# Substitutions in an antibody against a HotDog domain protein

The target was an acyl-CoA thioesterase-like N-terminal HotDog domain-containing protein.

Target sequence: MVAGFAESAATLHLIEAIGGAKFPKCIDFSIDYLRSGRPEDTYASCEIVRLGARVALVQVRCWQGKGPDQPITVARGNFLLTEANP

Starting antibody Fv, with heavy (HC) and light (LC) chains each numbered sequentially: VH: QVQLVQSGAEVRKPGASVTVSCKTSGYTFTDYNIVWVRQAPGQGLEWMGVIIPTNGEEYFAQKFKGRVTLTRDTSTSTVFMELSSLRSDDTAIYYCARPGSFRVGGFIPPLDAFWGQGTLVTVSS VL: DIVMTQSPLSLPVTPGEAASISCRSSQSLLLNNIFSLVDWYLQKPGQSPQLLIYLASNRATGVPHRFSGSGSGTEFTLKISRVEAEDVGVYYCMQFLGPTTFGQGTKVEIK

A model of the two together, with the target as the first chain:
Amino acid sequence: MVAGFAESAATLHLIEAIGGAKFPKCIDFSIDYLRSGRPEDTYASCEIVRLGARVALVQVRCWQGKGPDQPITVARGNFLLTEANP
Amino acid sequence: QVQLVQSGAEVRKPGASVTVSCKTSGYTFTDYNIVWVRQAPGQGLEWMGVIIPTNGEEYFAQKFKGRVTLTRDTSTSTVFMELSSLRSDDTAIYYCARPGSFRVGGFIPPLDAFWGQGTLVTVSS
Amino acid sequence: DIVMTQSPLSLPVTPGEAASISCRSSQSLLLNNIFSLVDWYLQKPGQSPQLLIYLASNRATGVPHRFSGSGSGTEFTLKISRVEAEDVGVYYCMQFLGPTTFGQGTKVEIK
């Protein structure tokens, strides 16, 4: 599902950005479906809009063969930055 | 071309502090985090922490909390790592690195990560 | 902290032969059943580390195709299909699902 992929991409991007020092847990996630997806590879790019001590805001753009300027989905989510477990 | 150039070797006594600089070029400084990793003589790599240049947020390995400070100067595209209360087991080569960036999905372009040349810090009485 | 355990720690090889390095993590590194948050680095003698493989199986820019990465969950493997003299150095796996940690390193050298 594109929604699960978009959330996972955002989570990965946040983890990479902070070297795993905290684990992001999704608080909310809003998705706009701009056009129907096809049974082909789906790509995501992520932008960290805000990175605070406790909460981060990430925007996601999902696209397929027509490139990132023609996204099939745009999304954004707030993530609680929790302590990484041992 | 991307470069990370670090300041020169340092010698300190126990209890002192040291600052290592890492000047970046060849890319937009605020687009990538800067990670610090060290390597004691004959030992493996040890992650120390990361700074987010856009807002200056820092994240550290638990071992270094309270002793390490990361700062940046966006006007010179430079990151600074200060390690305080030095002990002899802090003797190591300190590296700054710009981690790779990637897009996820079916097409994942080749990724580069770039490392500074390393700065030897020797702590001895 | 997540422990990364490499095997072997020393790997003498004959040029032209294959080499295999394994890395085991103390817990799963799989994010949402999609991404394995493991990278591989090579540190050649006297040089800074360089990225070889990211997200378990993707070659970094300029990395020869003789290097490949595989694995998921807790077990990961780096393979060199035909070792060349320039491949000498210490290989590290690295995880970043939790606070970043490296394996102990595997020293590859020509015998």

Every structure described here, and every gain, loss or tie in binding, was computed rather than measured.

## LC T100→E

LC T100, in CDR-L3, hydrogen-bonded to the backbone of target G19 through both its backbone and its side chain. Following the substitution, the target was predicted to be bound far worse than by the starting design, the first incumbent. No reliable pose emerged. Glutamate probably could not replace the short hydroxyl donor.

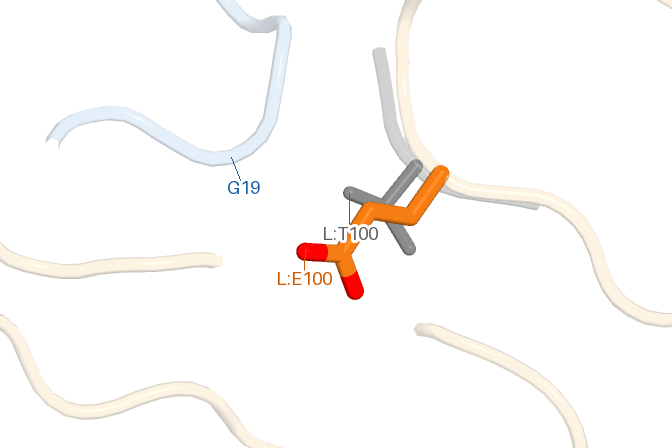
LC T100→E beside target G19, with the old side chain gray, the new one orange and the target blue. These views use one predicted model apiece and draw its polar contacts as dashes; some don't hold up in repeat predictions, and the text doesn't count them.

## LC L97→W

LC L97, in CDR-L3, grazed target I15, G20 and F23. Tryptophan was estimated to diminish binding. It only brushed target P86, and HC V104 lost its packing on target A9. The large ring may not have fitted where leucine sat.

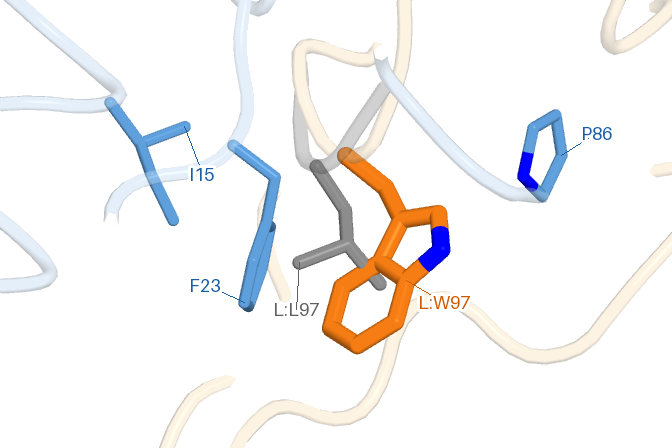
LC L97→W with target I15, F23 and P86.

## LC L31→I

LC L31, in CDR-L1, packed against target T11, L12 and I15 on a helix and F23 on a strand. The prediction placed isoleucine below the incumbent. The pose was uncertain, although branching nearer the backbone plausibly spoiled the fit.

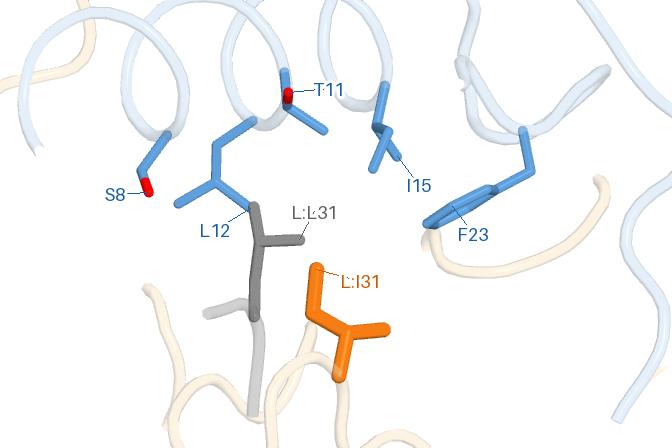
LC L31→I with target T11, L12, I15 and F23.

## HC L111→P

HC L111, in CDR-H3, had no lasting contact with the target. With proline, the antibody was expected to bind tighter, and this variant became the incumbent. Proline made no stable contact either, so contacts did not explain the gain. Its ring may have stiffened the loop in a useful shape.

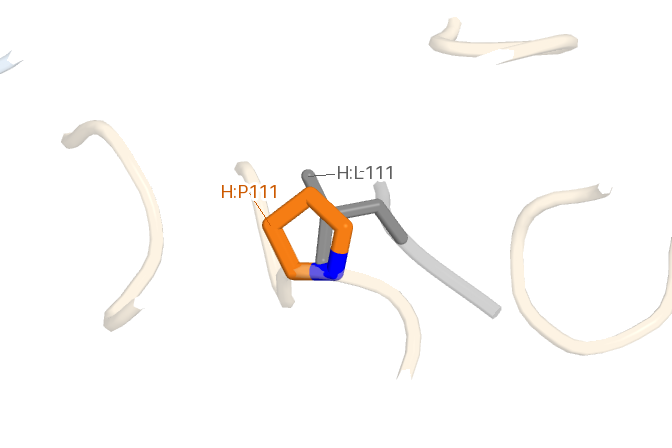
HC L111→P, with no target residue near enough to draw.

## LC T100→D

LC T100 still held the backbone of target G19. With aspartate there, the target was predicted to be bound far worse than by the incumbent. The complex could not be placed reliably. Both acids had now fared badly, suggesting that charge or the lost donor mattered more than length.

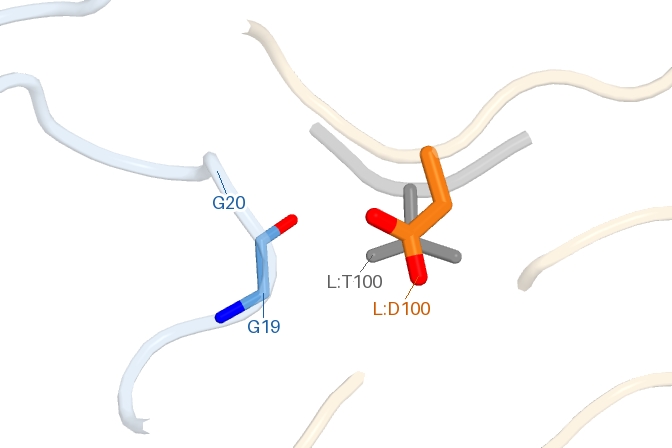
LC T100→D with target G19 and G20.

## HC Y59→S

HC Y59, in CDR-H2, lay against target I18, A21 and K22 and hydrogen-bonded to the backbone of target G52. Serine was estimated to weaken binding. It reached only A21. Also lost were the HC N33 hydrogen bond to target A17, LC L31 packing on target F23, and the bond between the backbones of LC T100 and target G19. The ring probably helped seat the wider interface.

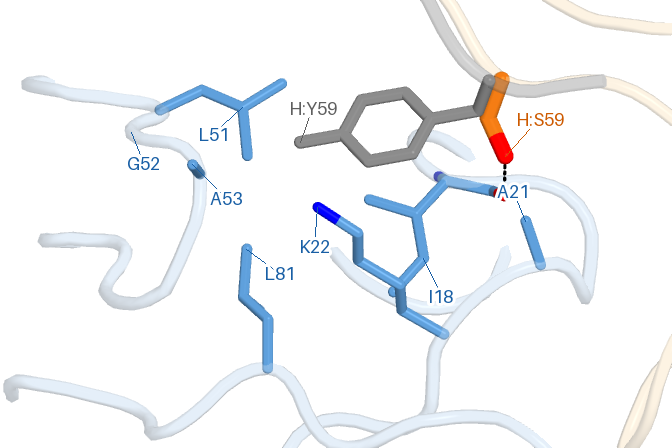
HC Y59→S with target I18, A21, K22 and G52.

## HC Y59→D

Aspartate next replaced the same tyrosine over target I18, A21 and K22. The calculation put this variant far below the incumbent. It yielded no dependable pose. Despite the nearby lysine, a small charged group probably suited this largely nonpolar surface poorly.

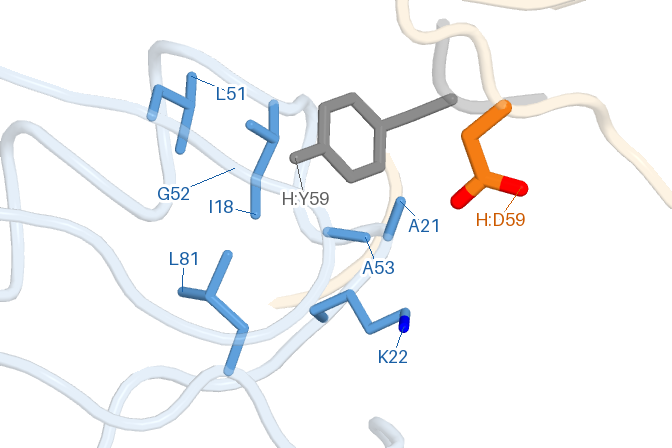
HC Y59→D, laid onto the earlier design's pose, with target I18, A21 and K22.

## LC L31→Q

LC L31 sat among target T11, L12, I15 and F23. After the change to glutamine, the antibody was expected to bind far more loosely. Its position on the target was unresolved. Burying a polar amide in this hydrophobic patch was probably costly.

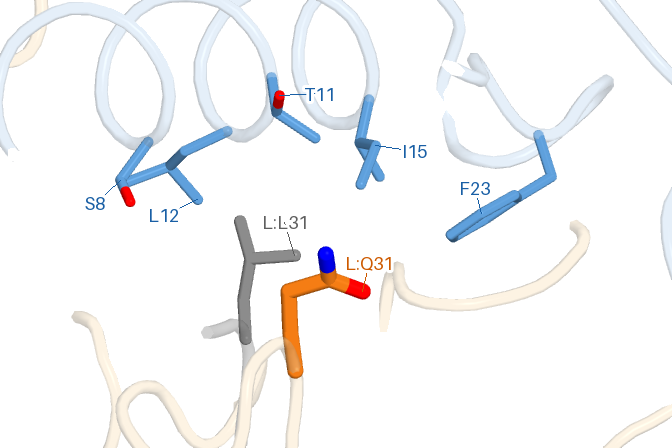
LC L31→Q with target T11, L12, I15 and F23.

## LC L31→I alongside HC P111

Isoleucine again replaced the leucine touching target T11, L12, I15 and F23, now with HC P111 present. The target was predicted to be bound far worse than by the incumbent. Isoleucine merely grazed I15, and HC Y59 lost its hydrogen bond to target G52. Since leucine and isoleucine are isomers, shape appeared to matter beyond hydrophobicity.

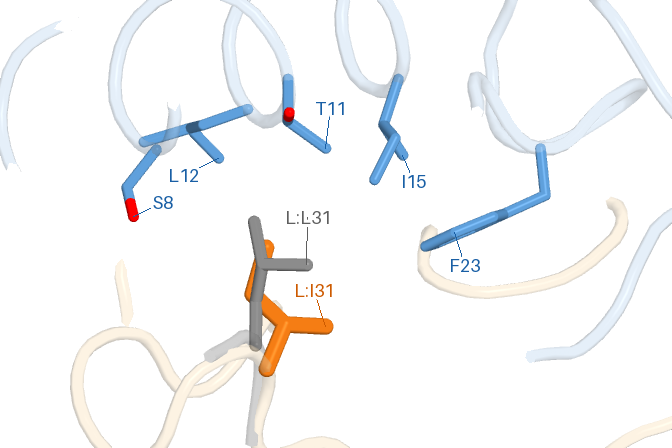
LC L31→I with target S8, T11, L12, I15 and F23.

## LC F35→V

LC F35, in CDR-L1, rested on target S8 and L12. Valine was estimated to reduce binding. It kept only faint contact with L12, although HC F102 gained packing on target H13. Valine was probably too short to cover that turn of the helix.

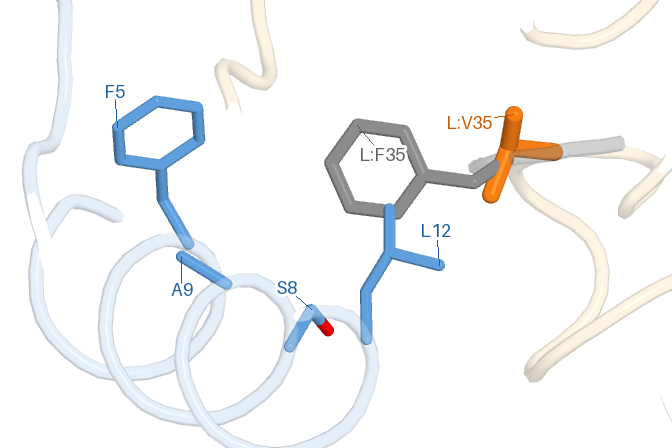
LC F35→V with target S8, A9 and L12.

## LC F96→V

LC F96, in CDR-L3, covered target L12, I15 and E16. Modelling placed valine far below the incumbent. Only the E16 packing remained, and LC D39 now lay close to that glutamate. Lost hydrophobic cover and repulsion between the acids may both have contributed.

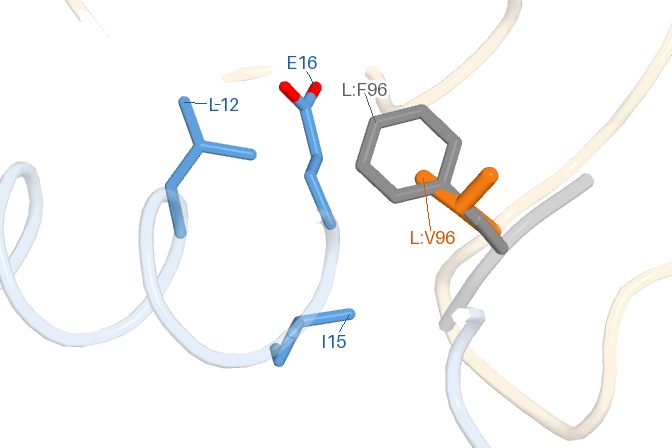
LC F96→V with target L12, I15 and E16.

## HC Y59→F

HC Y59 touched target I18, A21 and K22, with its hydroxyl bonded to the backbone of target G52. With phenylalanine, the antibody was expected to bind tighter, and this variant, retaining HC P111, became the incumbent.

The ring lost the hydrogen bond but kept its packing and added target L81. HC E57 gained packing on target G52 and A53, as did LC N32 on target S8, while LC L97 eased off target F23. Together with serine and aspartate, this suggested that the ring mattered more than the hydroxyl, whose bond may not have repaid the cost of shedding water.

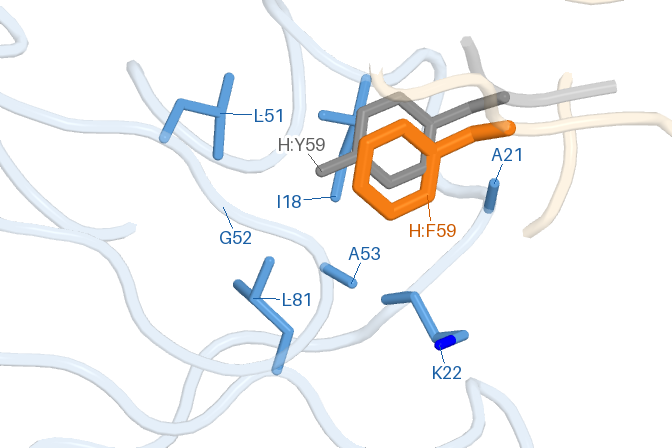
HC Y59→F with target I18, A21, K22, G52 and L81.

## HC S101→T

HC S101, in CDR-H3, made no persistent target contact. Following the change to threonine, the target was predicted to be bound about as well as by the incumbent, which was kept. Threonine also stayed unengaged, so its extra methyl probably had little to pack against.

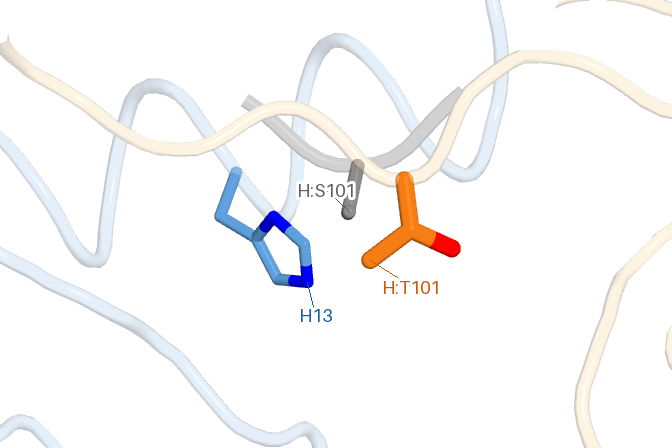
HC S101→T with target H13.

## LC L97→T

LC L97 lightly touched target I15, G20 and F23. Threonine was estimated to diminish binding greatly. It held no stable contact, although HC V104 gained packing on target A9. Such faint contacts hardly explained so large a loss. Since tryptophan also fell short, leucine may have helped shape CDR-L3.

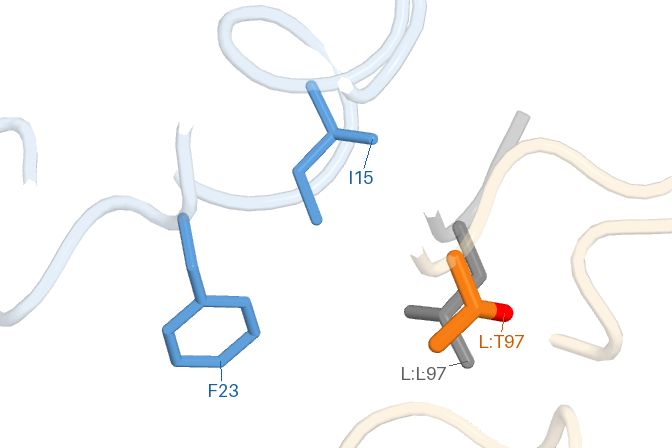
LC L97→T with target I15 and F23.

## LC F96→G

Glycine replaced the ring that spanned target L12, I15 and E16. The prediction put this variant far below the incumbent. Glycine only skimmed target I15 and G20, while LC P99 gained packing on G20. As with valine, uncovering the helix was the likely cost.

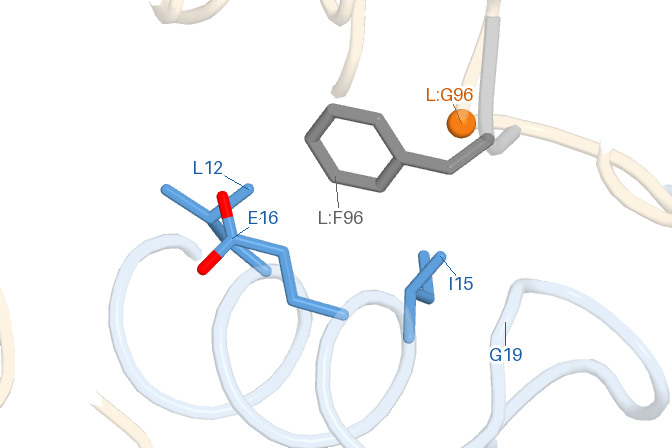
LC F96→G with target L12, I15 and E16.

## HC I108→F

HC I108, in CDR-H3, leaned on the target's strand residues Y43 and W63. With phenylalanine, the antibody was expected to bind about as before, and the incumbent stayed. The ring packed against W63 alone, its larger surface perhaps offsetting the loss of Y43.

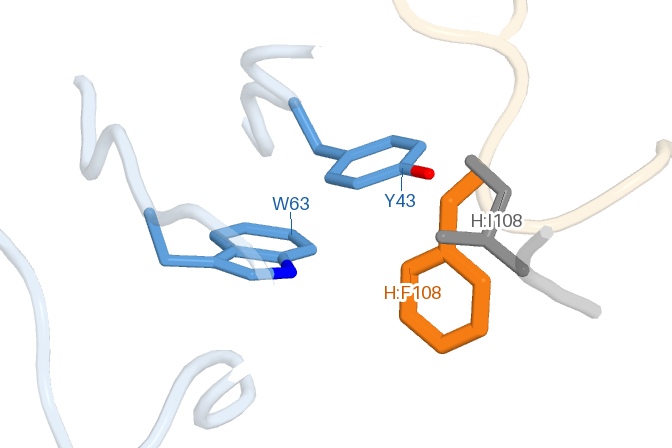
HC I108→F with target Y43 and W63.

## LC L31→G

Glycine replaced the leucine lying against target T11, L12, I15 and F23. The target was predicted to be bound far worse than by the incumbent. No trustworthy pose was found. Like isoleucine and glutamine, glycine apparently could not reproduce leucine's close nonpolar fit.

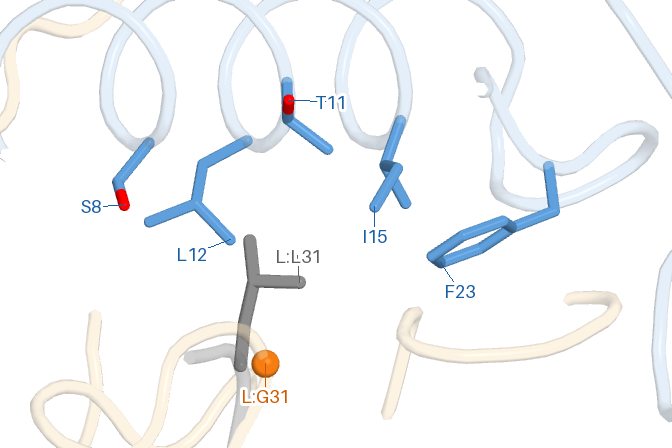
LC L31→G with target T11, L12, I15 and F23.

## HC G106→N

HC G106, in CDR-H3, just reached target Y43. Asparagine was estimated to leave binding about unchanged and was not carried forward. It brushed target D41 and Y43, while HC V104 gained packing on target A9 and a backbone hydrogen bond with target A44. The contacts did not show why these additions brought no benefit.

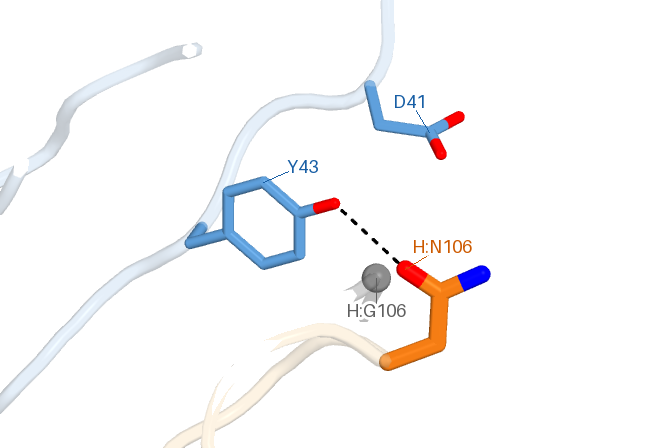
HC G106→N with target D41 and Y43.

## The final design

The best design carried HC L111→P and HC Y59→F. It was predicted to bind far better than the start, with a confidently modelled interface.

Final sequence: VH: QVQLVQSGAEVRKPGASVTVSCKTSGYTFTDYNIVWVRQAPGQGLEWMGVIIPTNGEEFFAQKFKGRVTLTRDTSTSTVFMELSSLRSDDTAIYYCARPGSFRVGGFIPPPDAFWGQGTLVTVSS VL: DIVMTQSPLSLPVTPGEAASISCRSSQSLLLNNIFSLVDWYLQKPGQSPQLLIYLASNRATGVPHRFSGSGSGTEFTLKISRVEAEDVGVYYCMQFLGPTTFGQGTKVEIK

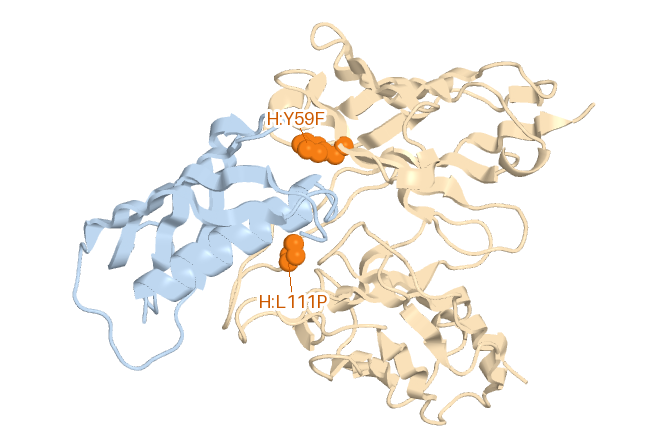
The final complex, with the target pale blue, the antibody pale orange, and the side chains from HC Y59→F and HC L111→P as orange spheres.

## What this target wants from a binder

The predictions favored closely fitted hydrophobic cover for the target helix around L12 and I15: leucine at LC 31 and phenylalanines at LC 35 and LC 96. They also favored threonine at LC 100, bonded to the backbone of target G19, and phenylalanine at HC 59, against target I18, A21, K22 and L81. Leucine at LC 97 and proline at HC 111 were preferred despite little or no contact, while HC 101, 106 and 108 each tolerated the one substitution tried.

The predictions argued against acids at LC 100 or HC 59, against small residues in place of the rings at HC 59, LC 35 and LC 96, and against replacing the leucines at LC 97 or LC 31, the latter even with isoleucine.